Tuning a nanobody against a helix-turn-helix regulator

The target is a helix-turn-helix transcriptional regulator from Bacillota, possibly one domain of a longer protein. The site spans helices and adjoining loops, mixing aromatic, aliphatic and polar side chains. Nothing here is measured: the structures are computed, and each binding change reflects how a model judges the variant's interface.

Target sequence: MKPRTWLKDYRSHFNYTQNDMAELLGIAVTTYASYEQGHRTPKVSSAKRYAQKMNINWSYFFTDDVRISYHNNKKEVTA

Starting nanobody, the initial lead: QVQLVESGGGLVQAGGSLTLSCVASGRTDILNAMGWFRQAPGKEREFVAAIALIGGRTNYADSVKGRFTISRDDAKNTVYLQMNSLKPEETAVYYCAAARNPTTSPPREEYDYWGQGTQVTVSS

Computed backbone of the complex, before any changes:
Amino acid sequence: MKPRTWLKDYRSHFNYTQNDMAELLGIAVTTYASYEQGHRTPKVSSAKRYAQKMNINWSYFFTDDVRISYHNNKKEVTA
Amino acid sequence: QVQLVESGGGLVQAGGSLTLSCVASGRTDILNAMGWFRQAPGKEREFVAAIALIGGRTNYADSVKGRFTISRDDAKNTVYLQMNSLKPEETAVYYCAAARNPTTSPPREEYDYWGQGTQVTVSS
Repeated sequence: MKPRTWLKDYRSHFNYTQNDMAELLGIAVTTYASYEQGHRTPKVSSAKRYAQKMNINWSYFFTDDVRISYHNNKKEVTA
Repeated sequence: QVQLVESGGGLVQAGGSLTLSCVASGRTDILNAMGWFRQAPGKEREFVAAIALIGGRTNYADSVKGRFTISRDDAKNTVYLQMNSLKPEETAVYYCAAARNPTTSPPREEYDYWGQGTQVTVSS
């Protein structure tokens, strides 16, 4: 299972804990942790809701090796 | 759509206190930060304070640190600005702002939604 490092990129940039991410997405912290660790993958419908709350592209949940960085308040994404 | 409505502005004597409120309505589930800017006549809109709605991280302009406090209600759709020890140079229109990202940074470009403003006048 490949961890979703871009989830950690997002929450680290905004100083969020995994609990903060779980609150943001409206899910259990154990469910969030499983998404971040790559043990579970959300359904497309759920990923779209989460992406809307995070202001990101929902396809990142299904794309390998995505990284997110913020430079001068601009989001930079590599995949 | 998101709408922001400020209240609590008015006239106050120098050294006095005032509390501003901003209520968010509409699609508030996408908001992750709220804050306050102010604009004095003939000046650019400047950052005052902001709060991330989850986790509660705050940031303040240096000119207001220790005198102003930003806070939010438990439902996260209302933020408050408690202003103490007000100075005449703080006379301005105060604008509520909100962002989809949990930013507390000063640049106004980080904020996606804006209120109509509320006038604060601090008399000598």

Numbering runs sequentially along each chain, without an antibody scheme. Substitutions are always in the binder, and each variant is built from and compared with the current lead.

Problem: Ile54 in CDR2 rests against the target's Tyr16, Asp20, Glu23 and Leu24. Is Ile54 to Lys something I'd regret ordering?

Solution: Probably; predicted binding gets much worse. No reliable pose emerges. Despite the nearby acids, a flexible, charged chain may be a poor replacement for compact hydrophobic packing.

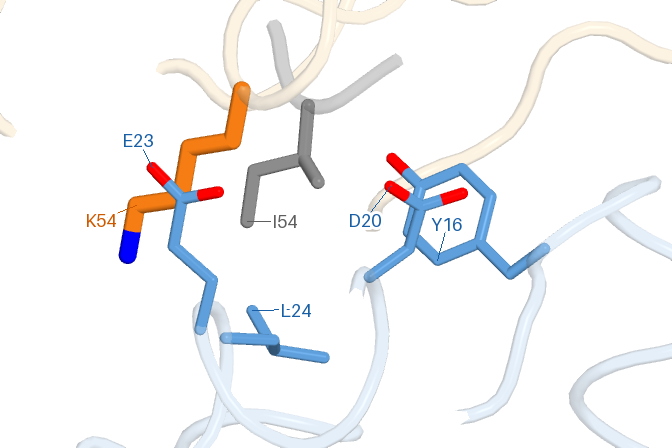
Ile54 to Lys, with the old side chain gray, the new one orange, and target Tyr16, Asp20, Glu23 and Leu24 blue. Each close-up shows one of several predicted models, with close polar atoms joined by dashes; the text goes by what most predictions agree on, which may be fewer bonds.

Problem: Gly55 in CDR2 only grazes the target's Asp20. Could Gly55 to Tyr boost affinity?

Solution: No, it is predicted to reduce binding sharply. The model cannot place the binder with confidence, perhaps because a large, rigid ring does not fit against this helix.

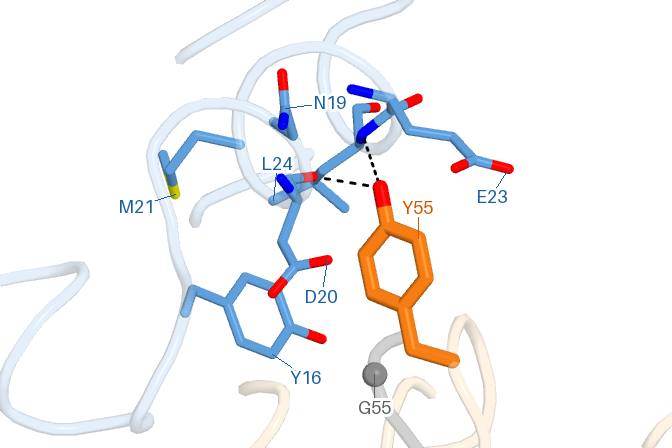
Gly55 to Tyr near target Tyr16, Asp20, Glu23 and Leu24.

Problem: Ile54 lies on the target's Tyr16, Asp20, Glu23 and Leu24, while Arg100 in CDR3 hydrogen-bonds to target Asn55 and the Gln52 backbone. Describe the binding consequence of Ile54 to Tyr with Arg100 to Leu.

Solution: Decline, and a large one as modelled. The pose becomes uncertain. Tyrosine may crowd the helix and leucine cannot make arginine's hydrogen bonds, but the effects are inseparable here.

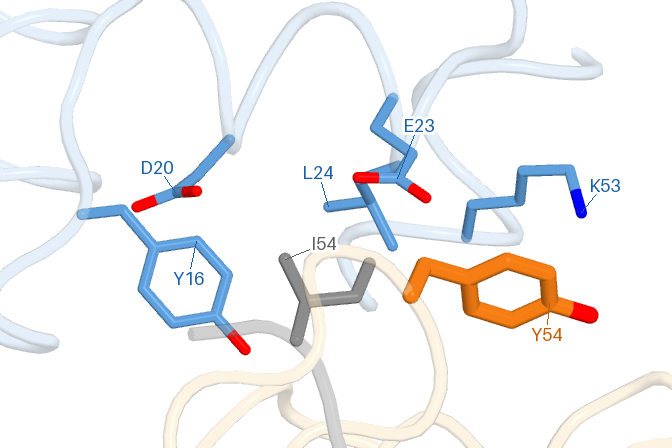
Ile54 to Tyr near target Tyr16, Asp20, Glu23, Leu24 and Lys53.

Problem: Pro107 in CDR3 brushes the target's Asn73. Could you tell me whether Pro107 to Leu tends to improve or spoil binding?

Solution: It improves predicted binding, and this variant becomes the current lead. Leucine makes no lasting target contact, and binder Arg100 loses its bond to the target's Gln52 backbone, so contacts do not explain the gain. Removing proline may let the loop settle differently.

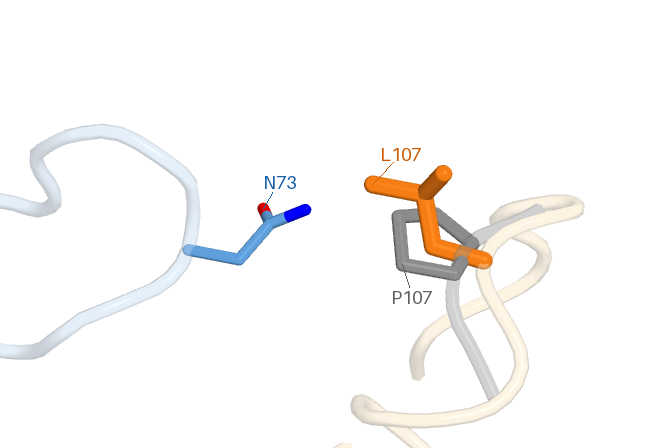
Pro107 to Leu near target Asn73.

Problem: Asn32 in CDR1 hydrogen-bonds to the backbone of target Lys53, and Pro102 in CDR3 sits on target Phe14 and Tyr16. Would I regret ordering Asn32 to Phe with Pro102 to Arg?

Solution: Probably; computed binding falls steeply, with no dependable pose. Phenylalanine cannot supply the side-chain hydrogen bond, and arginine brings charge to an aromatic patch. Either could be responsible.

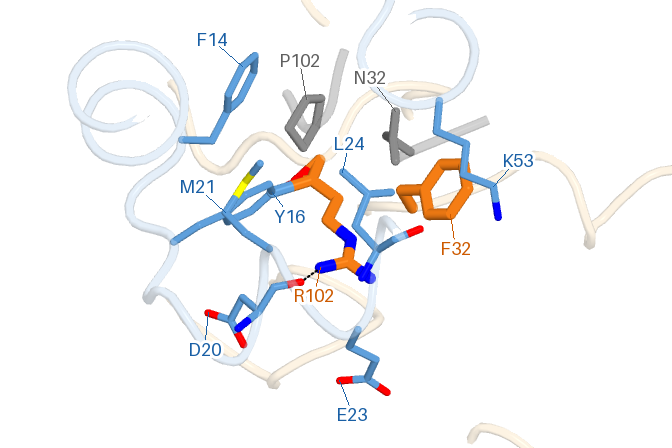
Pro102 to Arg and Asn32 to Phe near target Phe14, Tyr16, Leu24 and Lys53.

Problem: Gly55 grazes the target's Asp20, and Arg57 in CDR2 now just skims target Phe14 and Asn15. Asn101 in CDR3 touches target Phe14 and hydrogen-bonds to target Asn55. Could Gly55 to Ile, Arg57 to Lys and Asn101 to Trp together boost affinity?

Solution: Yes, the predicted boost is large, and all three enter the current lead. The pose shifts. Ile55 covers the target's Tyr16, Asp20, Glu23 and Leu24. Lys57 lies along target Tyr16, forms a salt bridge with Asp20 and bonds to the Asn15 backbone. Trp101 nestles among target Tyr10, Phe14, Asn55, Ile68 and Tyr70, hydrogen-bonding to the Tyr70 backbone.

Binder Pro102 also gains target Tyr10, Leu24 and a backbone bond to Tyr16. Binder Ile54 leaves target Asp20 and Glu23, and framework Lys76 loses its salt bridge to that glutamate. Burying more hydrophobic surface plausibly outweighs these losses, though the credit cannot be divided here.

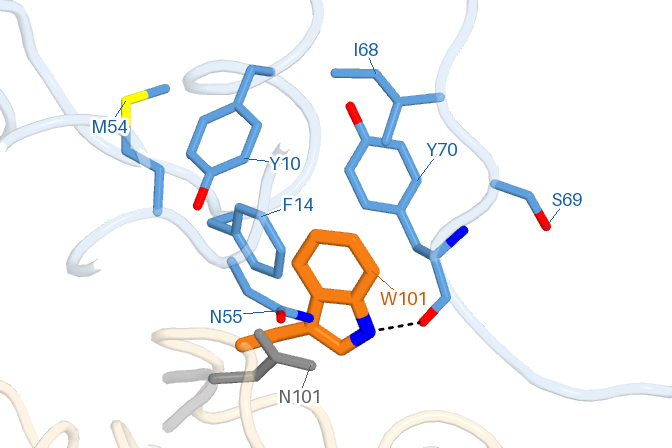
Asn101 to Trp among target Tyr10, Phe14, Asn55, Ile68 and Tyr70.

Problem: Arg100 leans on the target's Asn55, and Ser105 in CDR3 has no consistent partner. What does Arg100 to Lys with Ser105 to Asn do to binding?

Solution: Improvement, predicted to be large; both join the current lead. Lys100 keeps the same contact, while Asn105 hydrogen-bonds to the backbone of target His13. Binder Asn32 adds a bond to the target's Gln52 backbone, Lys57 packs against target Asn15, and Glu110 against target His13. Asparagine's longer reach may help, but neither substitution is tested alone.

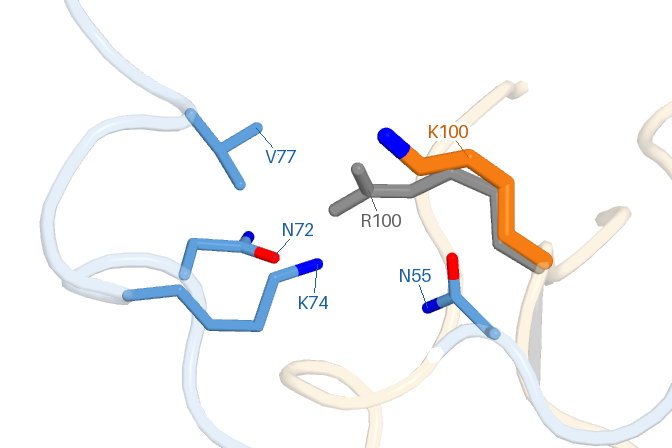
Arg100 to Lys near target Asn55, Asn72, Lys74 and Val77.

Problem: Ile55 covers the target's Tyr16, Asp20, Glu23 and Leu24, while Glu109 in CDR3 lightly touches target Tyr70, His71 and Asn72. Please tell me whether Ile55 to Trp with Glu109 to Val improves or spoils binding.

Solution: It spoils predicted binding badly, leaving no trustworthy pose. Excess bulk at binder position 55 would echo the earlier tyrosine result, although valine may contribute.

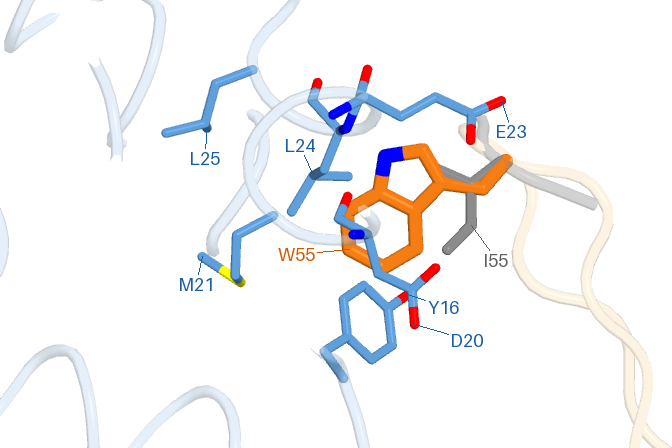
Ile55 to Trp, laid onto the earlier design's pose, near target Tyr16, Asp20, Glu23 and Leu24.

Problem: Glu109 has only glancing contact with the target's Tyr70, His71 and Asn72. Is Glu109 to Pro an order I'd regret?

Solution: Not really; predicted binding is about unchanged, and the current lead stays. Proline settles against target His71. This peripheral position apparently does not need its charge.

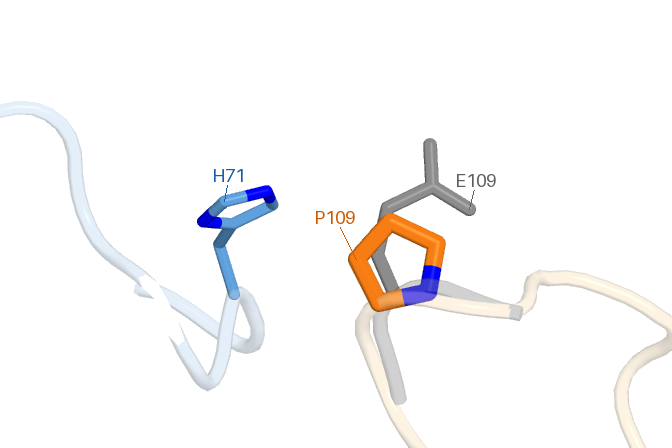
Glu109 to Pro beside target His71.

Problem: Ile54 now contacts the target's Leu24 and Lys53, Ile55 covers target Tyr16, Asp20, Glu23 and Leu24, and Glu110 in CDR3 hydrogen-bonds to target His13. Could Ile54 to Phe, Ile55 to Tyr and Glu110 to Met boost affinity?

Solution: No, binding is expected to drop greatly. The model finds no convincing placement. Adjacent rings may overfill the space along the helix, and methionine gives up a polar contact.

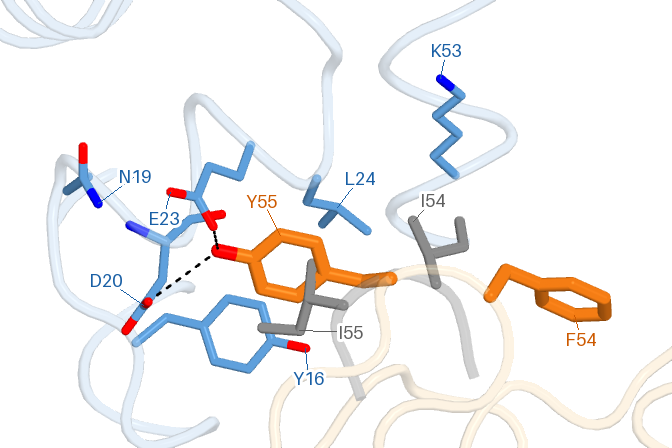
Ile55 to Tyr and Ile54 to Phe near target Tyr16, Asp20, Glu23, Leu24 and Lys53.

Problem: Asp29 in CDR1 skims the target's Gln52, and Lys100 rests on target Asn55. Pro102 fits against target Tyr10, Phe14 and Leu24, with a backbone bond to Tyr16. Give a verdict on the effect of Asp29 to Tyr, Lys100 to Gln and Pro102 to Met.

Solution: Decline, a steep one in the model. Tyr29 finds no stable partner, and Gln100 keeps lysine's contact. Met102 retains most of proline's contacts and reaches target Met21, but loses Leu24. Binder Asn32 and Ile54 stop packing against target Lys53, and Asn32 loses its Gln52 bond. A longer side chain at 102 may nudge the neighboring loops away, though the cause is not isolated.

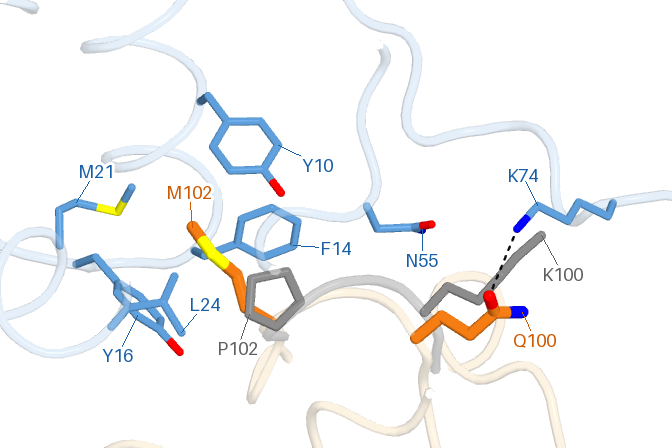
Pro102 to Met and Lys100 to Gln near target Tyr10, Phe14, Tyr16, Met21 and Asn55.

Problem: Asn32 hydrogen-bonds to the backbones of target Gln52 and Lys53, and Pro102 fills the space by target Tyr10, Phe14 and Leu24. Would you say Asn32 to Tyr with Pro102 to Gly improves or spoils binding?

Solution: It spoils computed binding severely. Tyr32 touches target Lys53 and Asn55 but keeps only the Gln52 bond. Gly102 preserves the backbone bond to target Tyr16 and none of the packing. An unfilled space and a looser loop could explain the loss, as could the missing hydrogen bond.

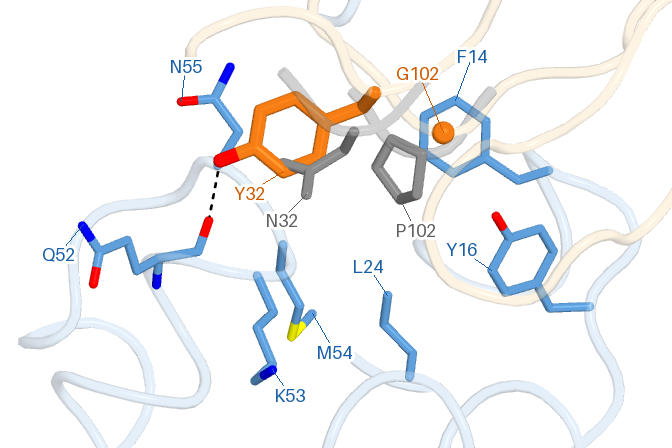
Pro102 to Gly and Asn32 to Tyr near target Phe14, Tyr16, Leu24, Gln52 and Lys53.

Problem: Trp101 sits among the target's Tyr10, Phe14, Asn55, Ile68 and Tyr70, and Glu110 bonds to target His13. Would I regret Trp101 to Ile with Glu110 to Tyr?

Solution: Probably; predicted binding is far weaker, and the pose is unresolved. Isoleucine lacks the indole's broad face and hydrogen-bond donor, which may matter alongside the change at 110.

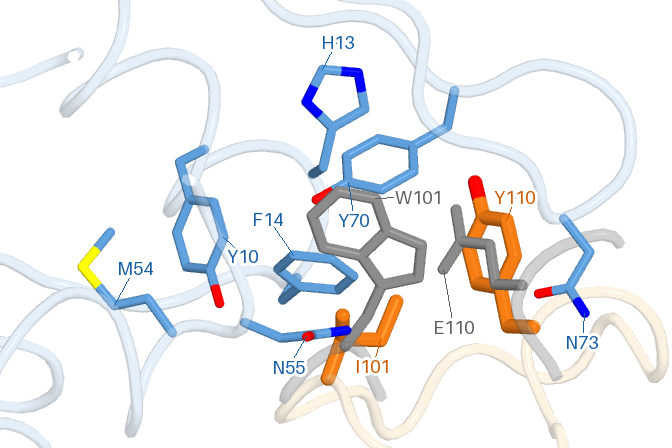
Trp101 to Ile and Glu110 to Tyr near target Tyr10, His13, Phe14 and Tyr70.

Problem: Lys100 lies against the target's Asn55. Could Lys100 to Pro boost affinity?

Solution: No, modelled binding stays about level, so the current lead keeps lysine. Proline makes the same contact, suggesting that positive charge is unnecessary here.

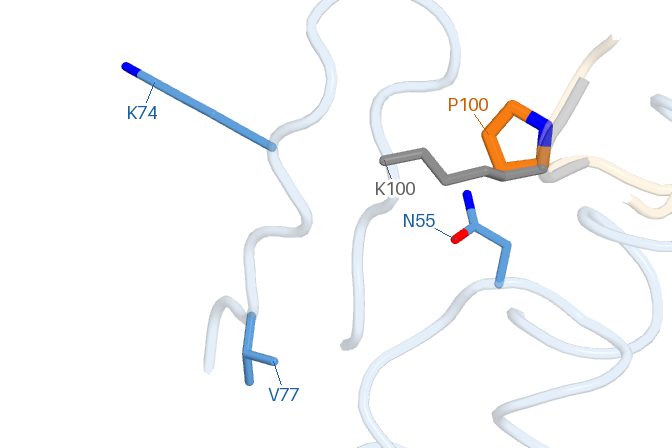
Lys100 to Pro near target Asn55, Lys74 and Val77.

Problem: Ile55 spans the target's Tyr16, Asp20, Glu23 and Leu24. Sum up the reversion of Ile55 to Gly.

Solution: Decline, predicted to be large. Glycine hardly reaches target Glu23 and Leu24, and binder Asn32 loses its hold on target Gln52 and Lys53. This lone substitution shows that isoleucine matters in the model, probably by filling the gap and steadying the pose.

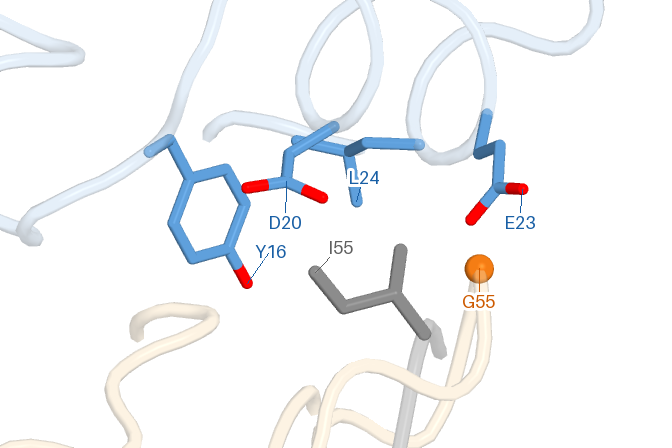
Ile55 to Gly near target Tyr16, Asp20, Glu23 and Leu24.

Problem: Asn32 bonds to the target's Gln52 and Lys53 backbones, Lys100 touches target Asn55, and Asn105 bonds to the target's His13 backbone. Please say whether Asn32 to Gly, Lys100 to Tyr and Asn105 to Glu together improve or spoil binding.

Solution: They greatly weaken predicted binding. Gly32 merely brushes target Asn55, Tyr100 adds a bond to that residue through its own backbone, and Glu105 bonds to target Asn15 instead of His13. The new contacts seemingly cannot replace the asparagines' bonds to the target backbone.

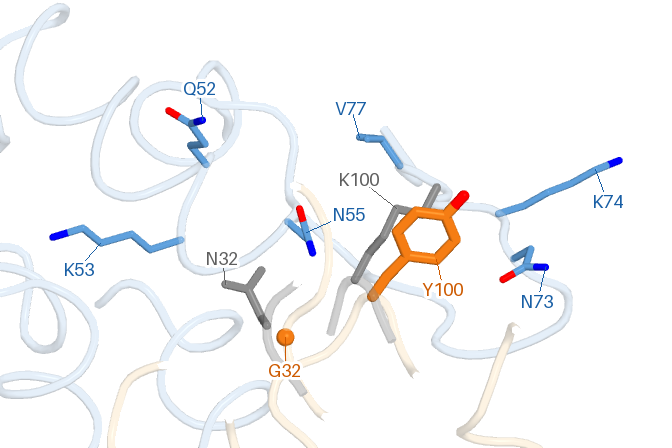
Lys100 to Tyr and Asn32 to Gly near target Gln52, Lys53 and Asn55.

Problem: Trp101 contacts the target's Tyr10, Phe14, Asn55, Ile68 and Tyr70. Is Trp101 to Arg something I'd regret ordering?

Solution: Probably; predicted binding gets worse. Arginine still touches target Phe14 and Asn55, bonds to the Asn55 and Ser69 backbones, and forms a salt bridge with Glu76. However, it leaves Tyr10, Ile68 and Tyr70, and binder Asn32 and Lys57 also lose contacts. Polar bonds appear to repay only part of the lost aromatic packing.

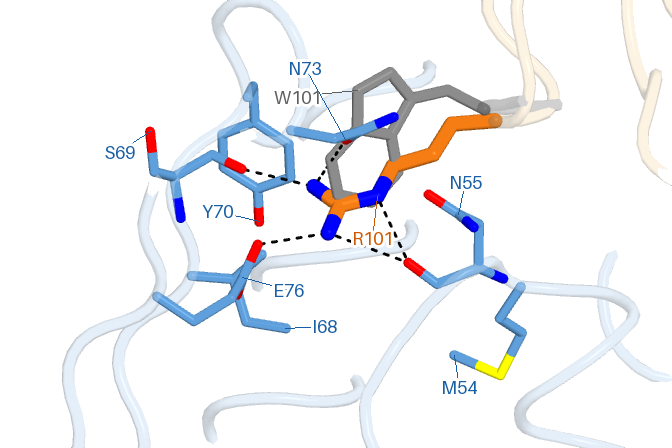
Trp101 to Arg near target Asn55, Ile68, Ser69, Tyr70 and Glu76.

Problem: Asp29 grazes the target's Gln52, and Thr103 in CDR3 rests on target Phe14. Could Asp29 to Gly with Thr103 to Asn boost affinity?

Solution: No, a large reduction is predicted. Gly29 has no regular partner, and Asn103 still touches target Phe14. Binder Asn32 loses its Gln52 bond and Lys53 packing on the target, and Lys57 stops packing against target Asn15. The substituted residues' own contacts explain little; altered loop shape is one possibility.

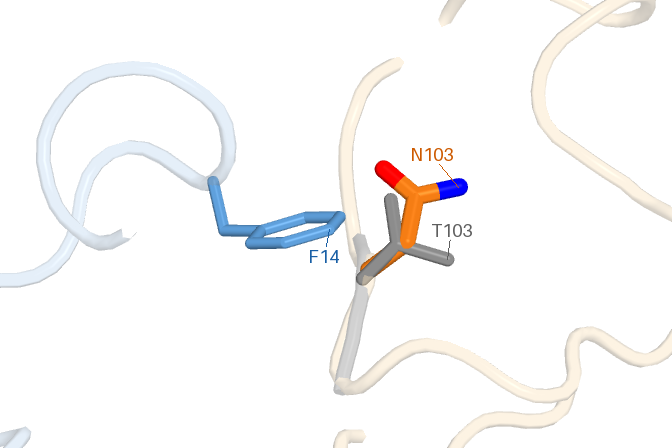
Thr103 to Asn beside target Phe14.

The best design overall is the current lead, carrying Gly55 to Ile, Arg57 to Lys, Arg100 to Lys, Asn101 to Trp, Ser105 to Asn and Pro107 to Leu. Its interface is confidently modelled, and its predicted binding far exceeds that of the start.

Final sequence: QVQLVESGGGLVQAGGSLTLSCVASGRTDILNAMGWFRQAPGKEREFVAAIALIIGKTNYADSVKGRFTISRDDAKNTVYLQMNSLKPEETAVYYCAAAKWPTTNPLREEYDYWGQGTQVTVSS

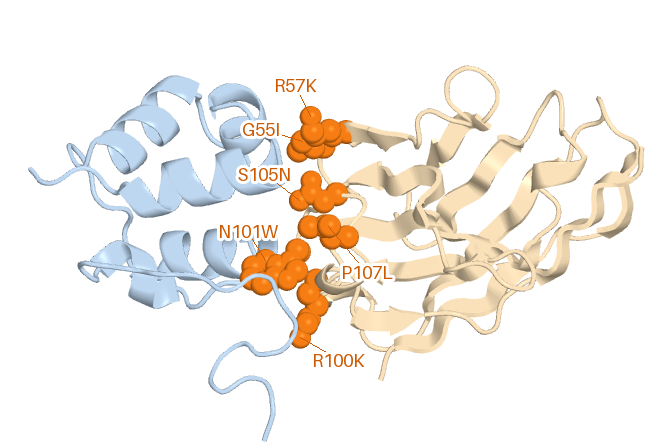
The final complex, with the target pale blue, the binder pale orange and side chains that differ from the start as orange spheres.

The predictions favor a closely fitted hydrophobic center. Binder position 101 does best with a broad aromatic side chain, tryptophan, among the target's Tyr10, Phe14, Ile68 and Tyr70, with compact Pro102 beside it. Positions 54 and 55 favor medium, branched side chains against the helix bearing target Leu24.

Around this center, the favored design has polar partners for exposed target backbone: Asn32 for target Gln52 and Lys53, Lys57 for target Asn15, and Asn105 for target His13, whose side chain meets binder Glu110. Support for these comes only from combined substitutions. Binder positions 100 and 109 each tolerate proline.

The predictions argue against lysine at binder position 54, aromatic rings at 54 or 55, glycine at 55, and trading Trp101's packing for charge. Every variant replacing Asn32 or Pro102 also fares poorly in the model, though always alongside other substitutions.